# Redesigning an antibody against a Fusobacterium DUF4296 protein

The target is a DUF4296 domain-containing protein from Fusobacterium.

Target sequence: MKKISLIFILIFSISFSYHECKGTLKEDMEYLTLNLEVAQFFKREGINDCNIKYLKKSMESYKISQDILDHIENWHKNQLLINESYSELSLIQDNINESIENIENILNRFKKIDI

Starting antibody Fv, numbered sequentially along each chain: VH: DVQLQESGPSLVKPSQTLSLTCSVTGDSITTLTWSWIRKFPGNRLEYMGYVRLKISSFYNPSLKSRISITRDTSKNQYYLDLNSVTTEDTATYYCANFFMSYWGQGTLVTVSA VL: DIVLTQSPATLSVTPGNSVSLSCRASQSVGGFLHWYQQKSHESPRLLIKFADALSSGIPSRFSGSGSGTDFTLSINSVETEDFGMYFCQQSYTALFTFGGGTKLEIK

In silico complex, binder last:
Amino acid sequence: MKKISLIFILIFSISFSYHECKGTLKEDMEYLTLNLEVAQFFKREGINDCNIKYLKKSMESYKISQDILDHIENWHKNQLLINESYSELSLIQDNINESIENIENILNRFKKIDI
Amino acid sequence: DVQLQESGPSLVKPSQTLSLTCSVTGDSITTLTWSWIRKFPGNRLEYMGYVRLKISSFYNPSLKSRISITRDTSKNQYYLDLNSVTTEDTATYYCANFFMSYWGQGTLVTVSA
Amino acid sequence: DIVLTQSPATLSVTPGNSVSLSCRASQSVGGFLHWYQQKSHESPRLLIKFADALSSGIPSRFSGSGSGTDFTLSINSVETEDFGMYFCQQSYTALFTFGGGTKLEIK
């Protein structure tokens, strides 16, 4: 049984390893949800405390979330269609896109201040 | 500015269904995952599960056949239904976002004859 | 299920002194260990996320450390407002679990 090792590999976001490790739709959605919550936490705290390290960590977690979302859409197409789940994934995609853009804008402001 | 508030009965008889509502303000429930947690007498906390938009909810295996978590996006509310309750289900019930950074005030539900 | 064991169950302290609260996991949870405070008749309040990340609005006298199985919440110079219950919680697995809690009370 290597469930913890598989989760550990997925957490480190080795893209090649993730594409070769398949979970159920439920398991992949749970993994996506955990990464989104990491991203949202560090975004909130990074903004509140003007913490660049937290904002960069949030950005990394959103990019991992994007990779997981792409995996879900590629490997679980039939279940997504049957469950009519594309609307939920579309909302998640919008949240990821908006958050990455917001963080990029904030990080660019910090670069200007460092002048 | 997210706020959550539980509502429902404070007294439920054994074998009945416990039904609670969480009303969310300051954010839409369509964008994130929303949770139920309970606290037993003696300060033991138990994560009950969560609901997402159209993909299946997660339920604590210890509750699996008795629990249902659903939502109504038009009312910005989500719900807990716990079937076939016993006195061991007496607890304070909380709604919270998935990562539990926002909590409702909690509602005590007593199960007694 | 991952069992989280908190010790001590009760910790009596005089305000101004420092304390440490322990949380031990039955298996590694990496850094996915979080701390909550709950005062009487209040809802839990998030103190620390991911072992050591202080939540916004939480006083800097609170700090967290640890990874894997052994975690510590430290309160430097306890204030009267700090008395209450403290819980650890893991999110490493899909089924989140909580520790049994530590009651911090005035000596």

All structures here are computed, and so is every verdict on whether binding rises, falls or holds; nothing was measured.

## Round 1: light-chain D52N and A53I

Both positions lie in CDR-L2. The starting antibody has no reliable placement on the target, so their original contacts are unknown.

Predicted binding is stronger, and the pair becomes the current lead. N52 makes no consistent contact, while I53 rests against target F42. A larger hydrophobic side chain plausibly suits that aromatic ring, though removing aspartate's charge may also contribute.

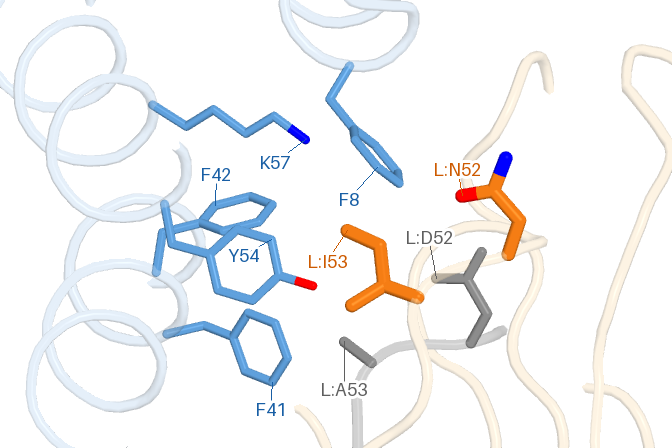
Light-chain D52N and A53I near target F41, F42 and Y54, with old side chains gray, new ones orange and target residues blue. Dashes in these pictures mark polar contacts in a single prediction; some don't hold up in repeat predictions, and the text doesn't count them.

## Round 2: heavy-chain I55R

I55, in CDR-H2, nestles against target M29, S85 and E88, and its backbone hydrogen-bonds to E88.

Predicted binding is much weaker, with no dependable pose. Arginine might have paired with E88, but this spot seems to favor a compact nonpolar group beside the methionine.

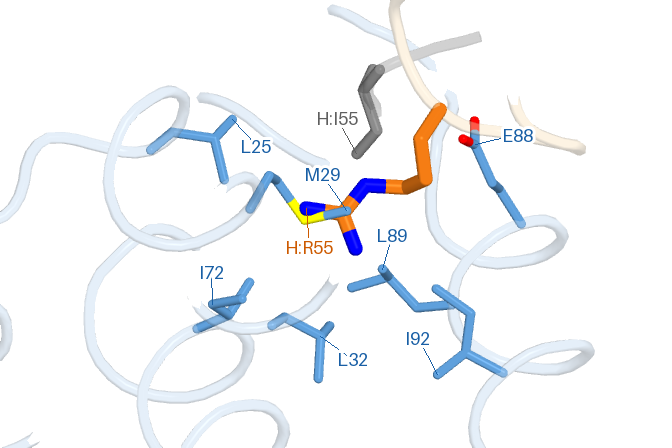
Heavy-chain I55R laid onto the earlier design's pose, with target L25, M29 and E88.

## Round 3: heavy-chain I55L and light-chain F50R

Heavy-chain I55 again gives way at its site by target M29, S85 and E88. Light-chain F50, in CDR-L2, lies against target F8, V38, F41 and F42.

The pair is predicted to be very harmful, and the antibody's placement becomes uncertain. A charge amid those hydrophobic residues is a likely cost, but it cannot be separated from the leucine's effect.

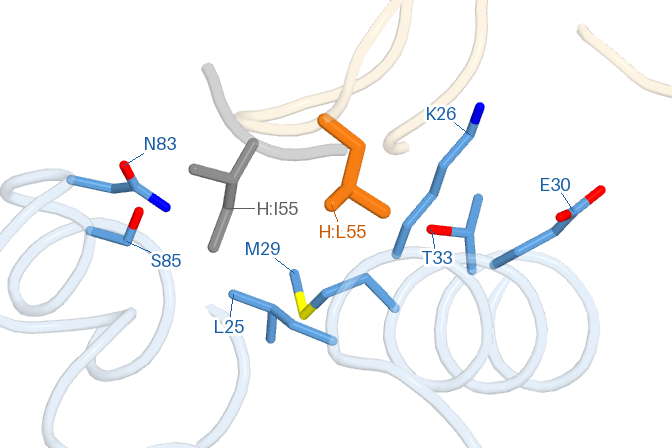
Heavy-chain I55L with target L25, M29 and S85.

## Round 4: heavy-chain K54S and light-chain I53A

Heavy-chain K54, in CDR-H2, hydrogen-bonds to target E88 through its backbone. Light-chain I53 touches target F42.

Predicted binding is far weaker, and no clear pose emerges. Returning to alanine probably sacrifices the F42 contact, while serine removes a positive charge near E88. Either could matter.

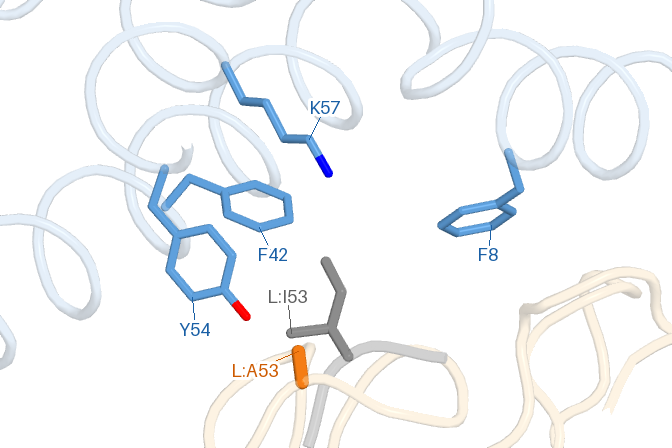
Light-chain I53A with target F42 and Y54.

## Round 5: heavy-chain F58P and Y102K

F58, in CDR-H2, only grazes target K26 and E30. Y102, in CDR-H3, brushes target R44.

Together they are predicted to be strongly harmful, leaving the complex ill-defined. Proline could distort the backbone and lysine could repel R44, but neither is tested alone.

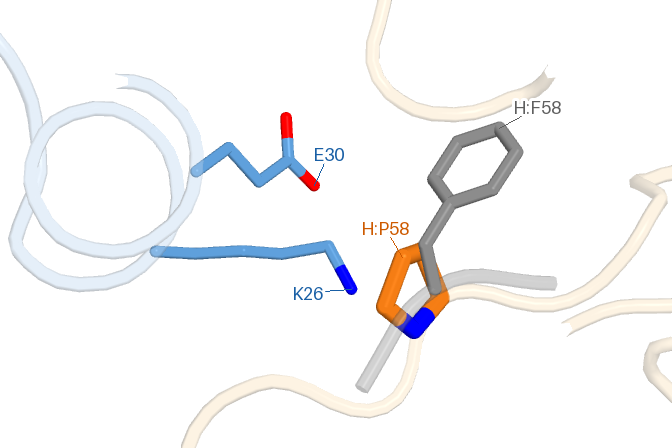
Heavy-chain F58P with target K26 and E30.

## Round 6: heavy-chain I55L and light-chain G31R

Heavy-chain I55, beside target M29, S85 and E88, becomes leucine with a different partner. Light-chain G31, in CDR-L1, skims target F8 and I11.

Predicted binding is again much weaker, without a trustworthy pose. Leucine's presence in both this round and round 3 suggests that isoleucine's shape matters, although each pairing also puts an arginine near hydrophobic target residues.

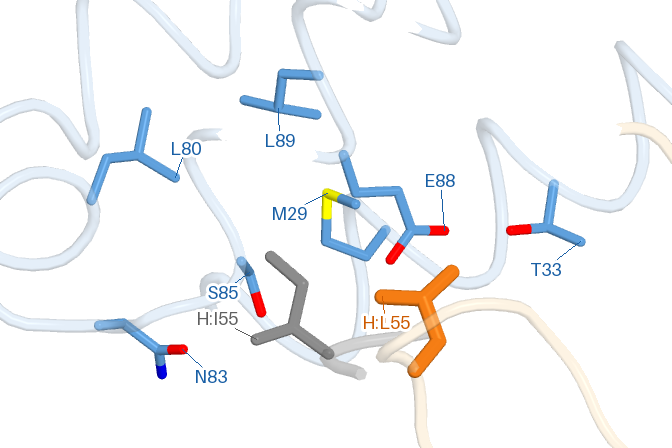
Heavy-chain I55L with target M29, S85 and E88.

## Round 7: heavy-chain F58K

This time F58, with its faint contact to target K26 and E30, changes alone.

The substitution is predicted to be very harmful, and the antibody no longer settles in a definite position. So light a contact does not explain so large a loss. The ring may support the antibody's own structure, or lysine may be unwelcome near K26.

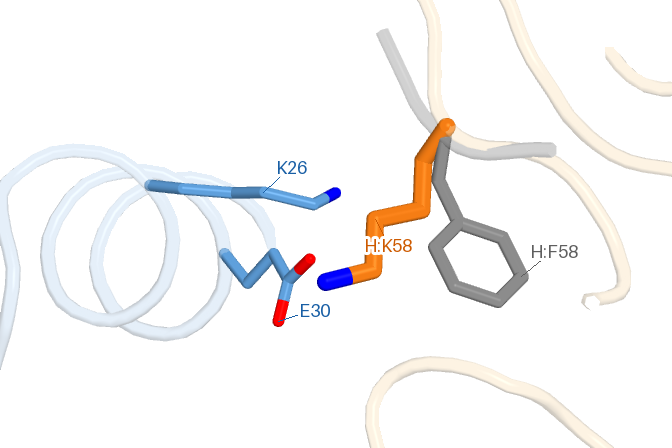
Heavy-chain F58K laid onto the earlier design's pose, with target K26 and E30.

## Round 8: heavy-chain T31H and L53R

T31, in CDR-H1, makes a backbone hydrogen bond to target Q40. L53, in CDR-H2, leans on target E88 and I92.

Predicted binding is far weaker, and the pose is unresolved. Arginine may be a poor neighbor for I92 even with E88 nearby, though histidine could share the blame.

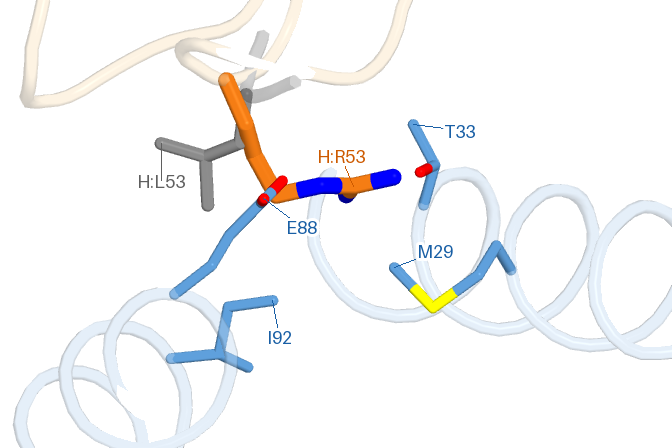
Heavy-chain L53R laid onto the earlier design's pose, with target E88 and I92.

## Round 9: light-chain G30V and I53T

G30, in CDR-L1, has only marginal contact with target I11, while I53 sits against target F42.

The combination is predicted to be harmful and gives no reliable pose. Threonine offers F42 less nonpolar surface, and valine may restrict a loop that relies on glycine's flexibility.

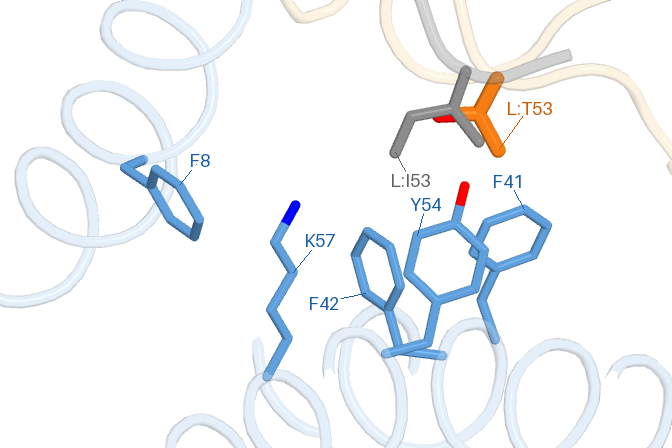
Light-chain I53T with target F41, F42 and Y54.

## Round 10: heavy-chain S101D

S101, in CDR-H3, just reaches target R44.

Predicted binding is stronger, and this design takes over as the current lead. D101 forms a salt bridge with R44, the likely source of the gain, since aspartate supplies the opposite charge that serine lacks. Elsewhere, heavy-chain S56 gains hydrogen bonding to target E88, and heavy-chain F58 settles against target E30.

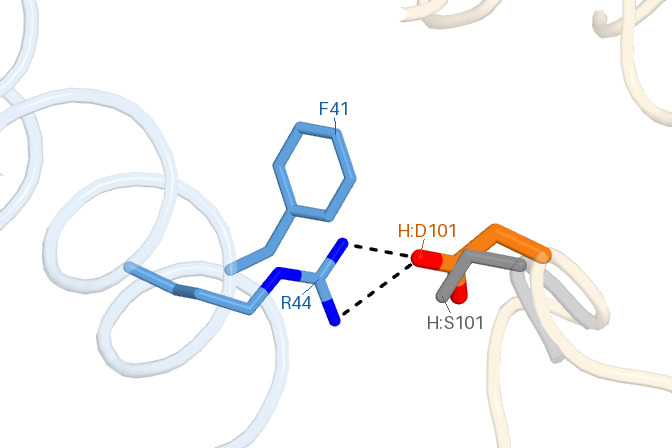
Heavy-chain S101D with target F41 and R44.

## Round 11: heavy-chain L53F and light-chain I53V

In the current lead, heavy-chain L53 contacts target E88, and light-chain I53 contacts target F42 and Y54.

Predicted binding is weaker. Heavy-chain F53 spreads across E88, L91 and I92, while light-chain V53 keeps Y54 but trades F42 for F41. Light-chain S56 gains a backbone hydrogen bond to target E45, and heavy-chain F58 leaves target E30. The ring's wider reach apparently does not offset these rearrangements, though its own effect is unknown.

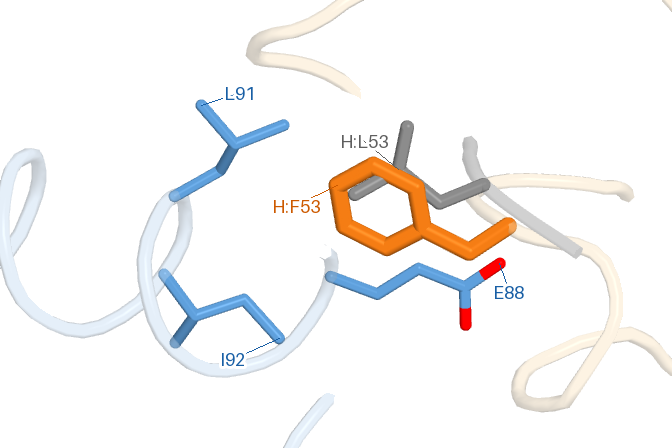
Heavy-chain L53F with target E88, L91 and I92.

## Round 12: heavy-chain L32W and Y102R

L32, in CDR-H1, rests on target Q40, and Y102 lightly touches target R44.

These substitutions are predicted to be harmful. W32 still meets Q40 without finding a new partner, R102 brings a positive charge close to R44, and heavy-chain F58 loses target E30. Repulsion is a reasonable suspect, but tryptophan's bulk may count too.

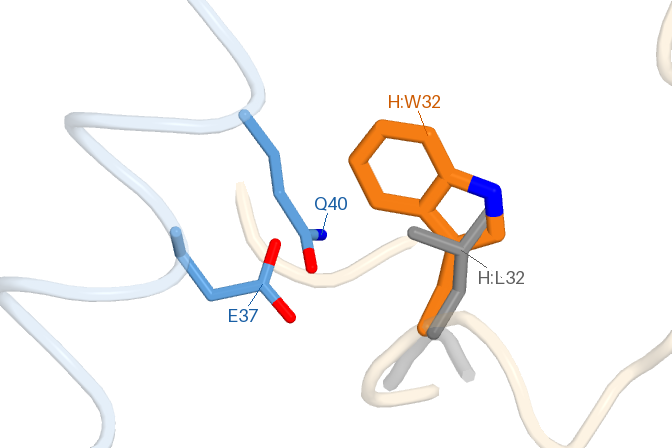
Heavy-chain L32W with target E37 and Q40.

## Round 13: heavy-chain L32P

L32, the neighbor of target Q40, now changes on its own.

Predicted binding is weaker. P32 merely grazes target E37 and Q40. Next door, heavy-chain T33 loses its packing with target T33 and its backbone hydrogen bond to E37, and heavy-chain S56 loses its backbone bond to target E88. Proline probably bends CDR-H1 away from a useful shape.

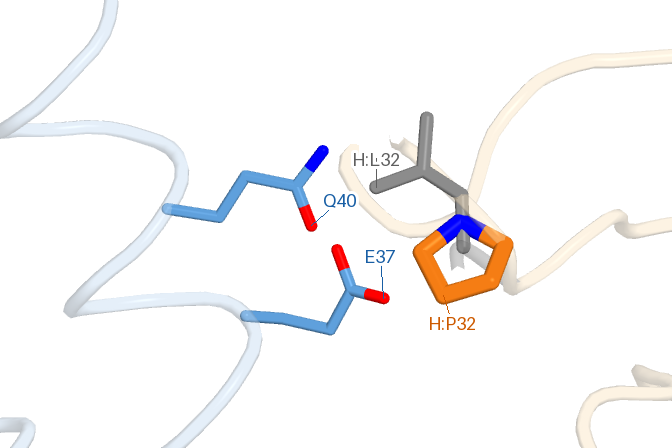
Heavy-chain L32P with target E37 and Q40.

## Round 14: heavy-chain K54R and light-chain F50L

Heavy-chain K54 binds target E88 through its backbone, and light-chain F50 lies against target F41 and F42.

Predicted binding is much weaker, and the placement cannot be trusted. Charge and hydrophobicity are preserved, so the loss may reflect shape: leucine lacks a flat ring, and arginine has a broader tip than lysine.

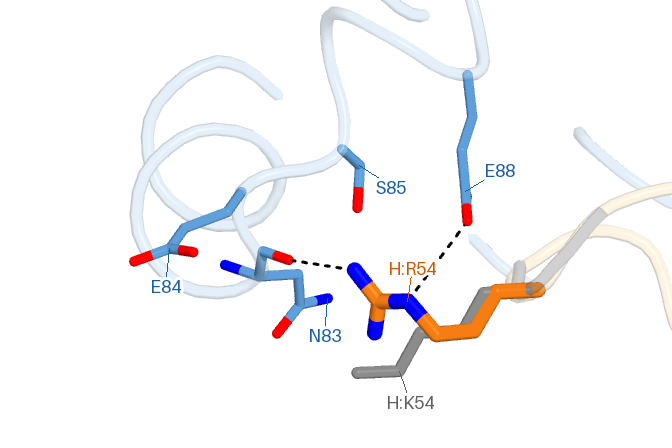
Heavy-chain K54R with target S85 and E88.

## Round 15: light-chain F50Y and I53T

These CDR-L2 residues share an aromatic patch, with F50 on target F41 and F42, and I53 on target F42 and Y54.

The pair is predicted to be severely harmful, and the pose shifts. Y50 touches V38, F41 and F42, while T53 touches F41 and Y54. Heavy-chain F99 gains contact with target Q40 and R44, but heavy-chain T33 stops packing against target T33 and E37, and heavy-chain R52 loses its salt bridge to E37. Adding hydroxyls at this nonpolar patch may displace the whole antibody.

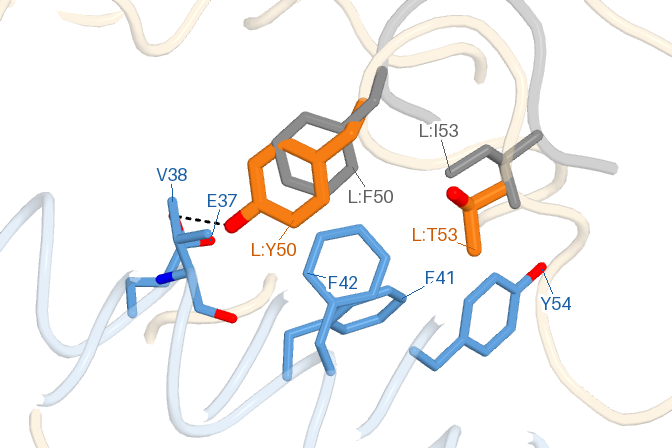
Light-chain F50Y and I53T with target V38, F41, F42 and Y54.

## Round 16: light-chain I53V

Here I53, against target F42 and Y54, is shortened by one carbon with no other change.

Predicted binding is weaker. V53 keeps both partners, and light-chain S56 gains a hydrogen bond to target E45. However, heavy-chain I55 loses its hold on target E88, as does the backbone of heavy-chain S56. Isoleucine's extra length may help seat the antibody, which would fit the results with alanine and threonine.

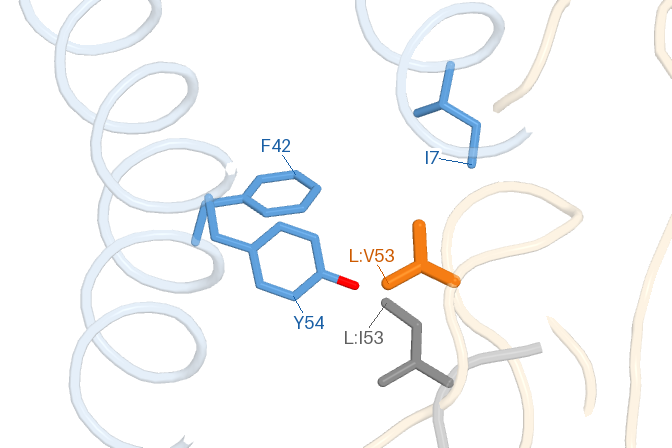
Light-chain I53V with target F42 and Y54.

## Round 17: heavy-chain T33L

Heavy-chain T33, in CDR-H1, fits against target T33 and E37, hydrogen-bonding to E37 through both backbone and side chain.

Predicted binding is far weaker. Leucine touches the same residues, but the hydrogen bonding disappears. The glutamate seems to need a small polar partner that hydrophobic bulk cannot replace.

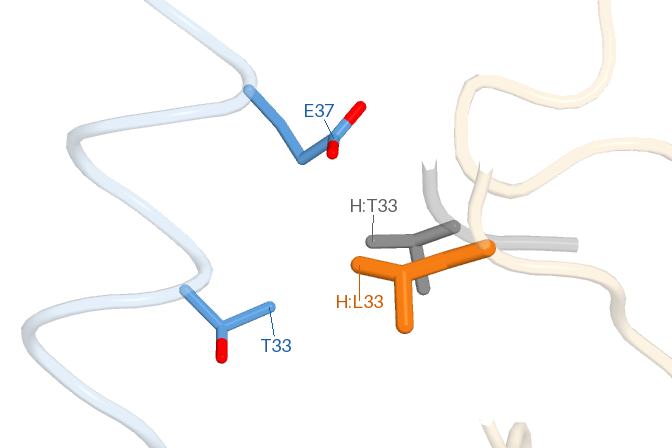
Heavy-chain T33L with target T33 and E37.

## Round 18: heavy-chain T31N and L32H

In the current lead, T31 only brushes target N95, and L32 rests on target Q40.

The pair is predicted to be helpful and is kept. N31 presses against N95 and hydrogen-bonds to Q40 through its backbone. H32 and heavy-chain R52 also gain hydrogen bonds to Q40, while heavy-chain S56 gives up its bonding to target E88. Polar partners likely suit the glutamine's amide, though neither substitution can be credited alone.

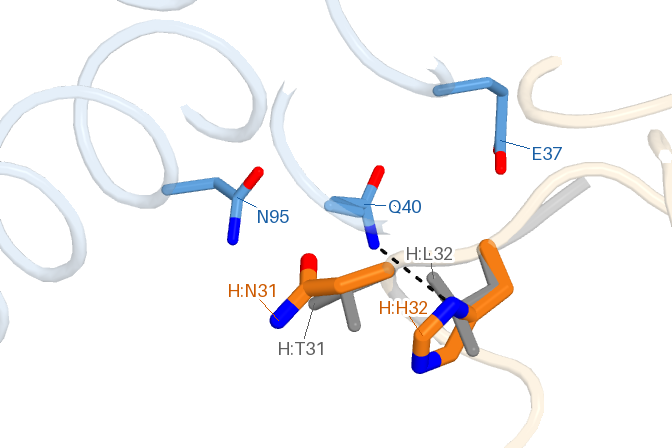
Heavy-chain T31N and L32H with target E37, Q40 and N95.

## The final design

The best design combines light-chain D52N and A53I with heavy-chain T31N, L32H and S101D. Its predicted binding is much stronger than the starting antibody's, and its modelled interface is moderately confident.

Final sequence: VH: DVQLQESGPSLVKPSQTLSLTCSVTGDSITNHTWSWIRKFPGNRLEYMGYVRLKISSFYNPSLKSRISITRDTSKNQYYLDLNSVTTEDTATYYCANFFMDYWGQGTLVTVSA VL: DIVLTQSPATLSVTPGNSVSLSCRASQSVGGFLHWYQQKSHESPRLLIKFANILSSGIPSRFSGSGSGTDFTLSINSVETEDFGMYFCQQSYTALFTFGGGTKLEIK

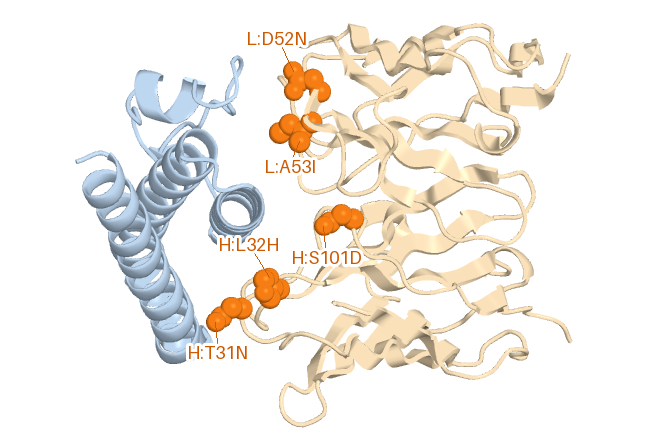
The whole final complex, with the target pale blue, the antibody pale orange and side chains that differ from the start as orange spheres.

## What this target wants

The predictions favor nonpolar cover for the helical surface around target L34, V38, F41 and F42. Heavy-chain F98 and F99 and light-chain F32, F50 and I53 supply it. Isoleucine beats valine at light-chain 53, and every design that replaces light-chain F50 fares much worse, though always alongside another substitution.

The adjoining polar residues are best matched by complementary groups. Target E37 takes hydrogen bonds from heavy-chain T33 and a salt bridge from heavy-chain R52. Target Q40 pairs with the backbone of heavy-chain N31 and with heavy-chain H32 and R52, while target R44 favors aspartate at heavy-chain 101.

In CDR-H2, the predictions favor keeping I55 against target L25, M29 and S85, L53 against target E88 and I92, and F58 beside target E30. They argue against positive charge at heavy-chain 55 or 58, proline at heavy-chain 32 and leucine at heavy-chain 33. More tentatively, they disfavor positive charge near target R44 and polar groups on the aromatic patch.